# Fitting a nanobody to the copper chaperone CopZ

CopZ is a chaperone that carries copper ions on a pair of cysteines, and the version here comes from Aquabacterium commune. The site spans a loop holding S45 and C46, the helix from Q47 to A56, and a neighbouring patch formed by E93, G94 and Y95.

The target sequence: MLTLDSDMVSRFTVRNLHMNTHPKALAMNAPTQLTTHELQVKGMSCQHCVKAVTQAVLALDAQAQVGVDLPSGQVSVQTQLSREATAAAIADEGYTVVNP

The starting binder, a 121-residue nanobody: EVQLVESGGGLVQPGGSLRLSCAASGRTDSIGAMGWFRQAPGKGRELVASISRDGGTTYYPDSVEGRFTISRDNAKRMVYLQMNSLRAEDTAVYYCAASRFFLNIRRADYWGQGTQVTVSS

The two are predicted to dock like this:
């Protein structure tokens, strides 16, 4: 008695396909929520530590911008990650984030 | 526990090359970052190469950049240090190290016994 409408399946598929845009070609125009987090990090003593902190963040957000001031321990992260996720990534490498 | 065993050290002339190997055994599933440190007589231990758990990220200090290459083969539980264009100042005991962290080797949990590298005419 009831027939399935294949057009409903096509409309659902089209909606999902539209949301799956090419990230590189459309990233400049796509909505991206970026926040800058200013974190105080203990335990960094050299450029290896800077690289470790930077790569810990980049593993979660490859588009993040990370700046580190070694003398002060200040880490500035521009990212779509929450402050909490950013701090956790750094802490997982064994550094202490004082102001998470 | 994890054991690290270095090999490949020896005597080499300036400009020469050596390849160090480090075999990891035991509970190696807890190993993350690995690296090579060296200690020359009368000097502190310094990091000369590190590599992340997945092998995708490396670090070298300026003193060896372009001359030394670290690599790892996780299936064989091996890490390697290719040392090219060796100089007298590269003479040291070289230590393999491992940590539980993805890249942070400064808090290494495991150390090898060391292998001597001597660069001399």
């Amino acid at each position: 008695m009831l027939t399935l409408d294949s057009d409903m399946v096509s409309r659902f598929t089209v909606r999902n396909l539209h949301m799956n845009t090419h990230p590189k070609a459309l990233a400049m125009n796509a909505p991206t929520q970026l926040t800058t987090h200013e974190l105080q990090v203990k335990g960094m003593s050299c450029q290896h530590c800077v690289k470790a902190v930077t790569q810990a963040v980049l593993a979660l957000d490859a588009q993040a911008q990370v700046g580190v001031d070694l003398p002060s321990g200040q880490v500035s992260v521009q990212t779509q990650l929450s402050r909490e996720a950013t701090a956790a990534a750094i802490a997982d490498e064994g550094y202490t984030v004082v102001n998470p | 526990e994890v054991q690290l065993v270095e090999s490949g050290g020896g005597l080499v002339q300036p400009g020469g090359s050596l390849r160090l190997s480090c075999a990891a055994s035991g509970r190696t599933d807890s190993i993350g970052a690995m690296g090579w440190f060296r200690q020359a007589p009368g000097k502190g231990r310094e990091l000369v190469a590190s590599i992340s758990r997945d092998g995708g990220t490396t670090y070298y200090p300026d003193s060896v950049e372009g001359r030394f290459t670290i690599s790892r083969d996780n299936a064989k539980r091996m890490v390697y240090l290719q040392m090219n264009s060796l100089r007298a100042e590269d003479t040291a005991v070289y230590y393999c190290a491992a940590s539980r962290f993805f890249l942070n080797i400064r808090r290494a949990d495991y150390w090898g016994q060391g292998t001597q590298v001597t660069v001399s005419s």

Numbering runs sequentially along each chain, with no antibody scheme. All structures and effects here are computed: each outcome reflects how a model rates the predicted interface.

At the start, the binder's CDR2 loop lies against the target's Q47, H48, K51 and Q55, while its CDR3 loop reaches from C46 across the helix to Y95. Each mutant is made from the best design so far, the incumbent, and compared with it.

## CDR3 against the helix

The first mutant is L103S/I105F, and predicted affinity decreases. In the starting design, the binder's L103 packs against the target's K51, A52 and Q55, and I105 rests on H48. The model cannot place the mutant reliably. Serine gives up nonpolar surface and phenylalanine adds bulk, so either edit could be responsible.

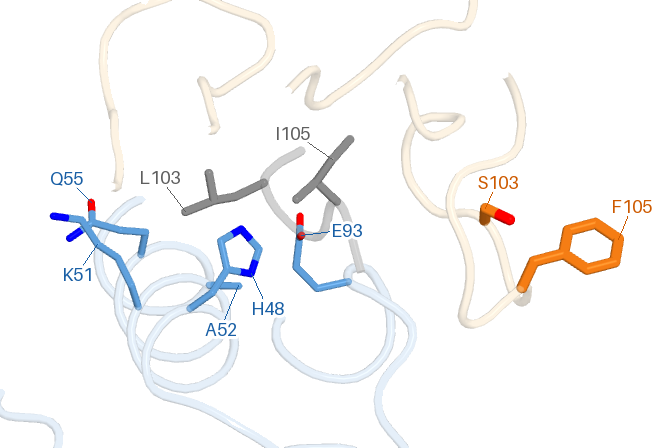
L103S/I105F overlaid on the starting pose near H48, K51, A52 and Q55, with old side chains gray, new ones orange and target residues blue. Dashes in these pictures mark polar contacts in a single prediction; the text follows the consensus of the predictions, so the two can differ.

L103I also lowers predicted affinity, leaving the pose uncertain. Isoleucine is as large and greasy as leucine but branches closer to the backbone. Shape may therefore matter at a position that both lies on the helix and makes backbone hydrogen bonds to the target's H48 and E93.

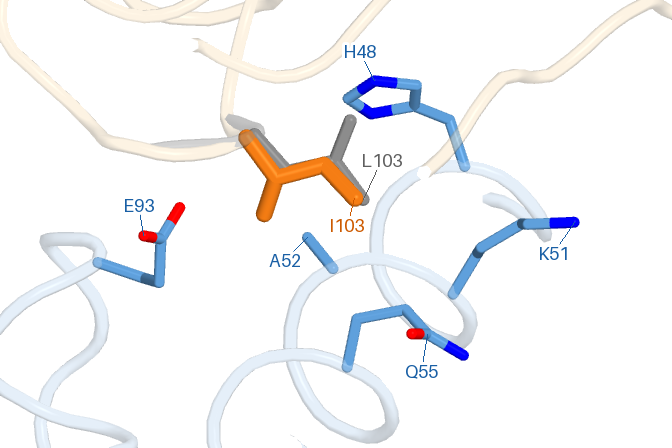
L103I overlaid on the starting pose beside the target's H48, K51, A52, Q55 and E93.

With L103M/N104V, the nanobody is less likely to bind, by the model, and no dependable pose emerges. The binder's N104 hydrogen-bonds to the target's E93 and Y95, and valine has no polar side chain to offer them. That is a plausible cost, though methionine may contribute too.

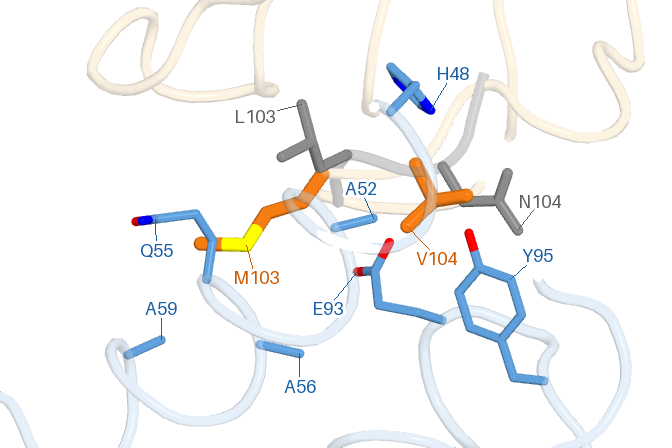
L103M/N104V overlaid on the starting pose among the target's A52, Q55, E93 and Y95.

## CDR2 beside Q47 and H48

Y59L/F102N decreases predicted affinity. The binder's Y59 spreads its ring over the target's Q47, H48 and K51, a surface that leucine might cover less well. Over in CDR3, F102 bonds to E93 through its backbone. With no trustworthy pose, the two effects cannot be separated.

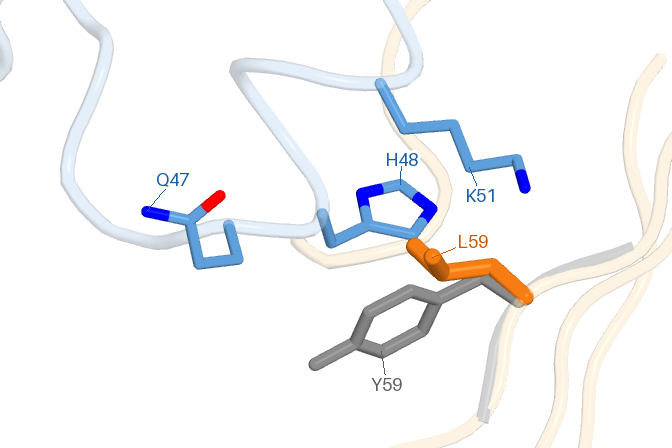
Y59L overlaid on the starting pose next to the target's Q47, H48 and K51.

Next comes S50H, which the model rates less likely to bind. The binder's small S50 hydrogen-bonds to the target's H48. Histidine can form such bonds too, but its ring may not fit the space, and the mutant's placement is unresolved. The starting design remains the incumbent.

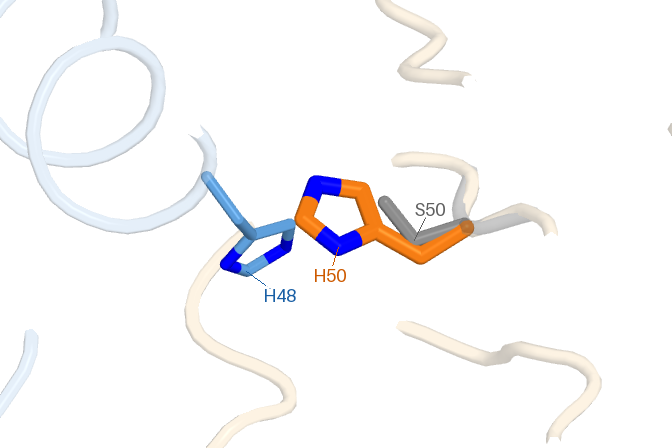
S50H overlaid on the starting pose by the target's H48.

## CDR3 from the cysteines to E93

R106N increases predicted affinity by a large margin. Arginine packs on the target's C46, whereas asparagine only grazes C46, H48 and C49, and the binder's L103 also slips away from Q55. These contacts do not explain the gain, though a short, neutral side chain may be easier to accommodate beside the cysteines. This mutant becomes the incumbent.

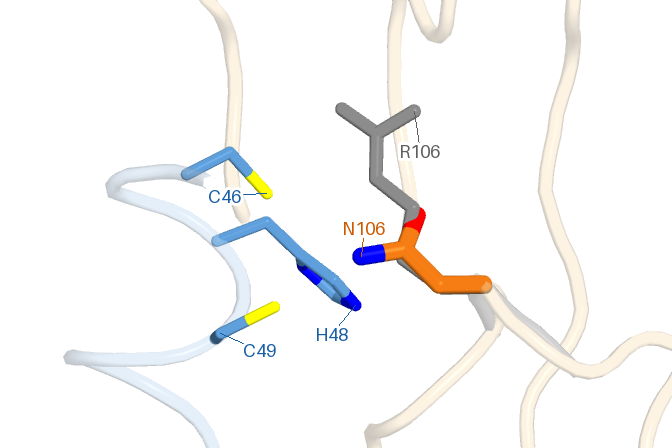
R106N beside the target's C46, H48 and C49.

Adding I105K makes predicted affinity fall sharply, and the model loses confidence in the pose. The incumbent's I105 packs on the target's H48 and bonds to it through the backbone. Lysine probably suits this close contact poorly, being long, flexible and charged.

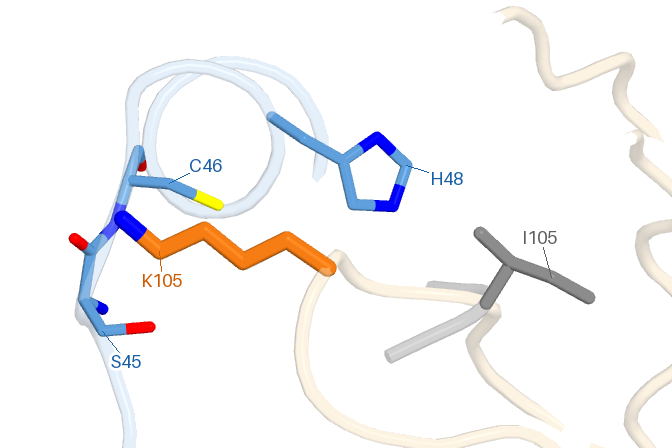
I105K overlaid on the incumbent's pose near the target's S45, C46 and H48.

The F101Q/F102Y mutant is much less likely to bind, by the model. Glutamine replaces the ring that the binder's F101 lays on the target's E93 and G94, while tyrosine adds a hydroxyl next door. No clear pose shows which edit matters.

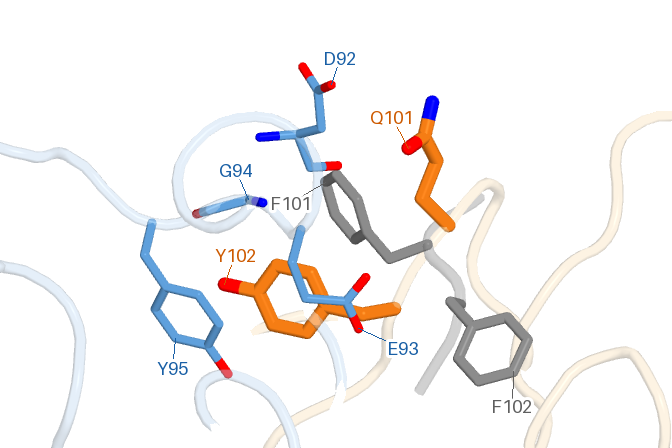
F101Q/F102Y overlaid on the incumbent's pose by the target's D92, E93, G94 and Y95.

For F101D/N104D, the decrease in predicted affinity is again large, with no settled pose. Both original residues contact the target's E93, which sits beside D92. Two new carboxylates would probably be repelled by this acidic patch, and aspartate also lacks the amide that lets N104 donate side-chain hydrogen bonds.

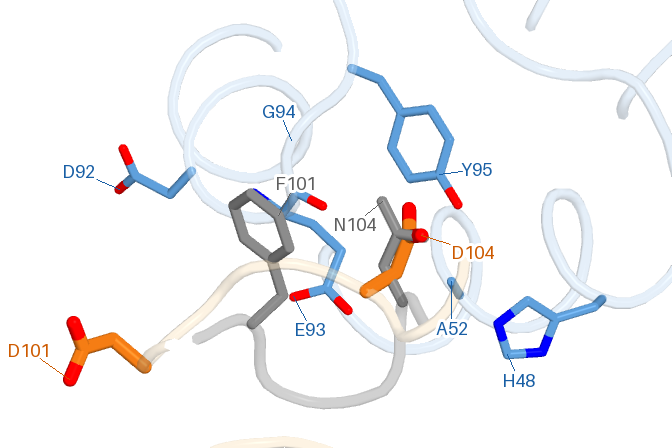
F101D/N104D overlaid on the incumbent's pose around the target's D92, E93, G94 and Y95.

## The CDR2 edge of the interface

Y59W/F101S brings a steep drop in predicted affinity. Tryptophan enlarges the ring facing the target's Q47, H48 and K51, while serine removes the one covering E93 and G94. Crowding or lost packing could each account for it, but the pose is too uncertain to say.

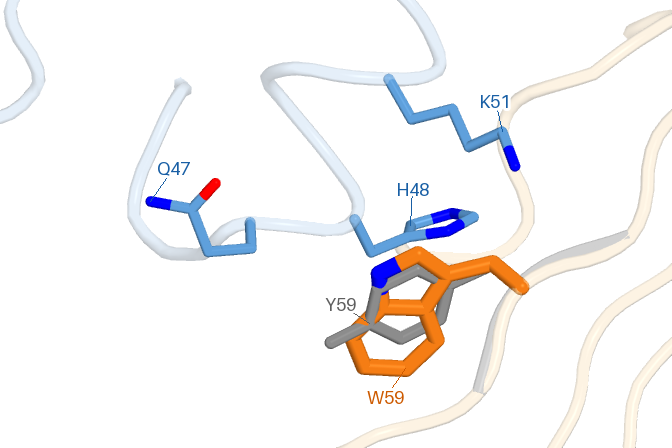
Y59W overlaid on the incumbent's pose against the target's Q47, H48 and K51.

The model finds Y59F/R107S far less likely to bind and cannot position it with confidence. Phenylalanine keeps the ring at 59 and drops only the hydroxyl. Serine, though, is probably too short to replace the hydrogen bond from the binder's R107 to the backbone of the target's G94. Neither edit can be singled out.

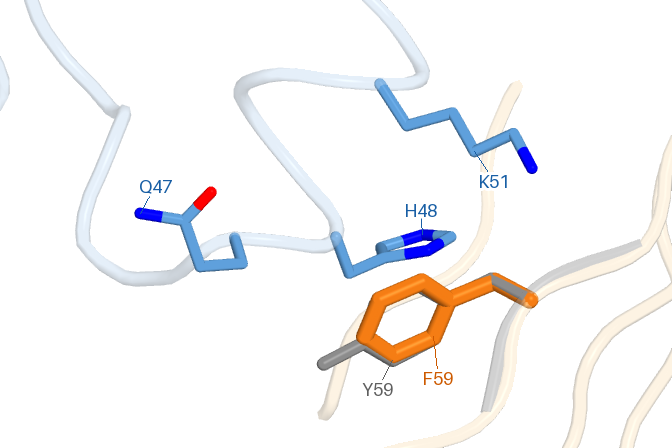
Y59F overlaid on the incumbent's pose alongside the target's Q47, H48 and K51.

S50E cuts predicted affinity heavily, with no reliable pose. Glutamate could in principle pair with the target's H48, as serine does. Like histidine at this position, however, it is much bigger, which suggests that room is the constraint.

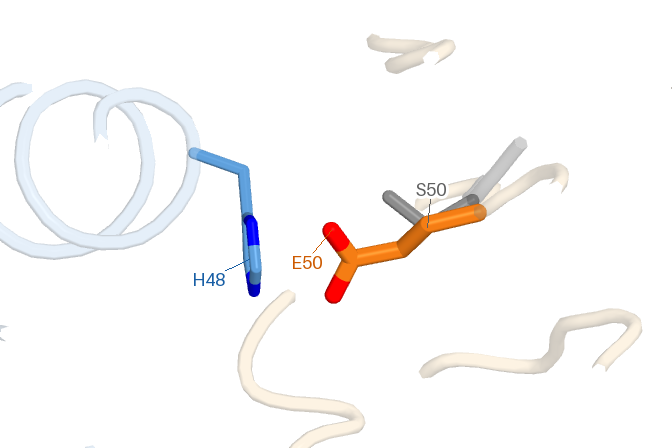
S50E with the target's H48.

Under Y59H, predicted affinity decreases greatly and the binding mode is unclear. Histidine offers the target's Q47, H48 and K51 a smaller, more polar ring. As a lone edit, it points to a real role for the binder's tyrosine. The incumbent still carries only R106N.

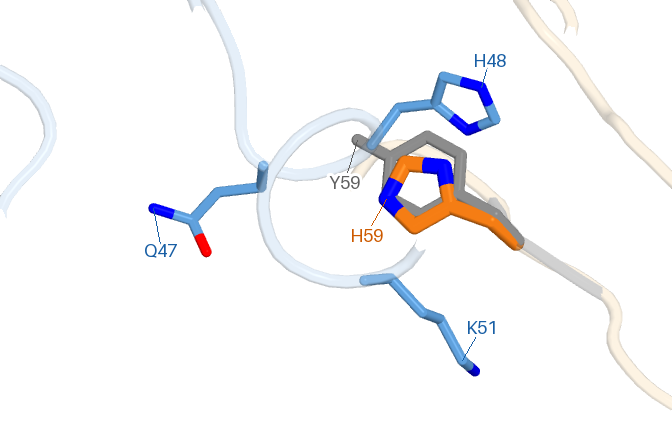
Y59H overlaid on the incumbent's pose facing the target's Q47, H48 and K51.

## The CDR3 stretch from 101 to 105

L103F/I105V increases predicted affinity. Where leucine packs on the target's H48, K51 and A52, phenylalanine lies further along the helix, on A52, Q55 and A56, and also against E93. It keeps the backbone bond to E93 but gives up the one to H48. The small alanines plausibly leave room for a flat ring.

Valine preserves both the packing and the backbone bond that isoleucine makes with H48. Nearby, the binder's N106 gains a hydrogen bond to the target's S45 and packs on C49. The credit belongs to the pair of edits, and both join R106N in the new incumbent.

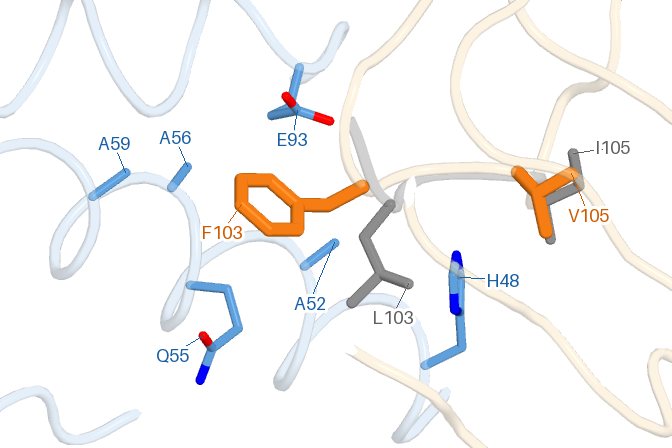
L103F/I105V near the target's H48, A52, Q55, A56 and E93, with the previous binder overlaid on the new pose.

F101N leaves the nanobody much less likely to bind, by the model, which finds no convincing pose. This edit isolates the loss of the ring on the target's E93 and G94. Together with the glutamine, aspartate and serine mutants, it suggests that polar side chains cannot replace that packing.

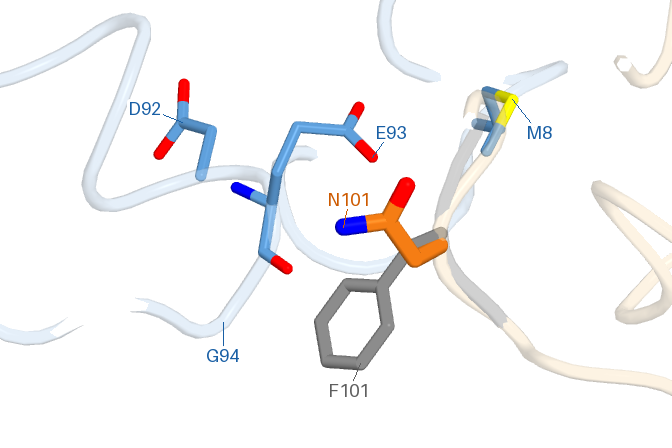
F101N overlaid on the incumbent's pose near the target's D92, E93 and G94.

With V105R, predicted affinity plunges and the pose becomes doubtful. Arginine swaps a compact contact on the target's H48 for a long, charged chain. The result echoes lysine here, implying a preference for something small and nonpolar.

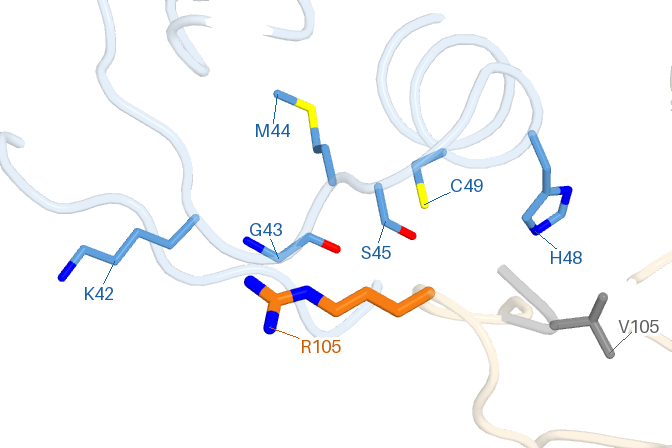
V105R overlaid on the incumbent's pose beside the target's M44, S45, H48 and C49.

F102Y also produces a large decrease in predicted affinity, without a secure pose. The binder's F102 bonds to the target's E93 through its backbone, which tyrosine shares, so the contacts leave this unexplained. The result does show that F101Q need not be the sole cause of the earlier double mutant's decline.

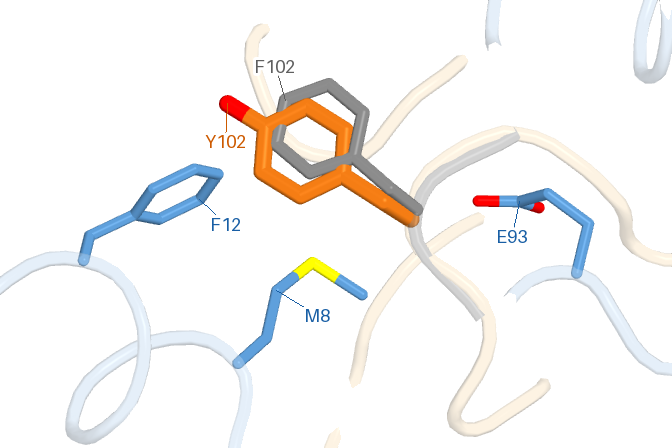
F102Y overlaid on the incumbent's pose near the target's M8, F12 and E93.

## The whole interface

The best design overall is L103F/I105V/R106N. Its predicted affinity is far higher than the starting design's, and the model is confident in its interface.

Its sequence: EVQLVESGGGLVQPGGSLRLSCAASGRTDSIGAMGWFRQAPGKGRELVASISRDGGTTYYPDSVEGRFTISRDNAKRMVYLQMNSLRAEDTAVYYCAASRFFFNVNRADYWGQGTQVTVSS

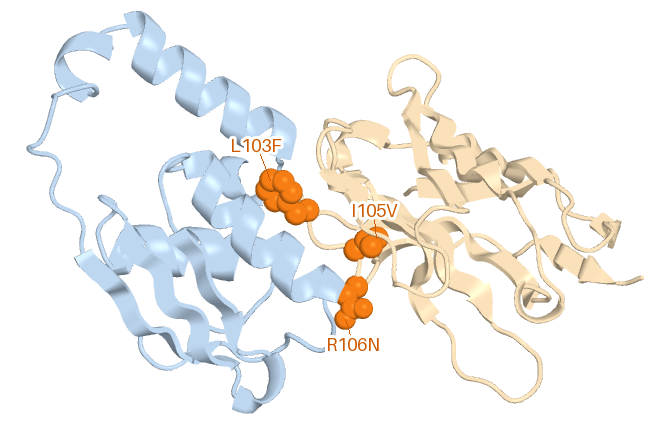
The final complex, with CopZ pale blue, the nanobody pale orange and the L103F, I105V and R106N side chains as orange spheres.

## What CopZ wants from a binder

The predictions favor an interface built around the target's H48 and E93. The binder surrounds H48 with the framework residue L47, a small hydrogen-bonding serine at 50, tyrosine at 59 and a compact nonpolar residue at 105. Larger residues at 50, substitutes for Y59 and long positive side chains at 105 all come with lower predicted affinity.

At the target's E93, the model favors backbone hydrogen bonds from binder positions 102 to 104, with phenylalanines at 101 and 102 and an asparagine at 104 that also reaches Y95. Polar replacements at 101, tyrosine at 102 and added negative charge near this patch are best avoided.

On the target's A52 and A56, the predictions favor phenylalanine at binder position 103, tested only together with V105. Beside the cysteines, they prefer a short, neutral asparagine to arginine at 106, the only single edit here that raises predicted affinity.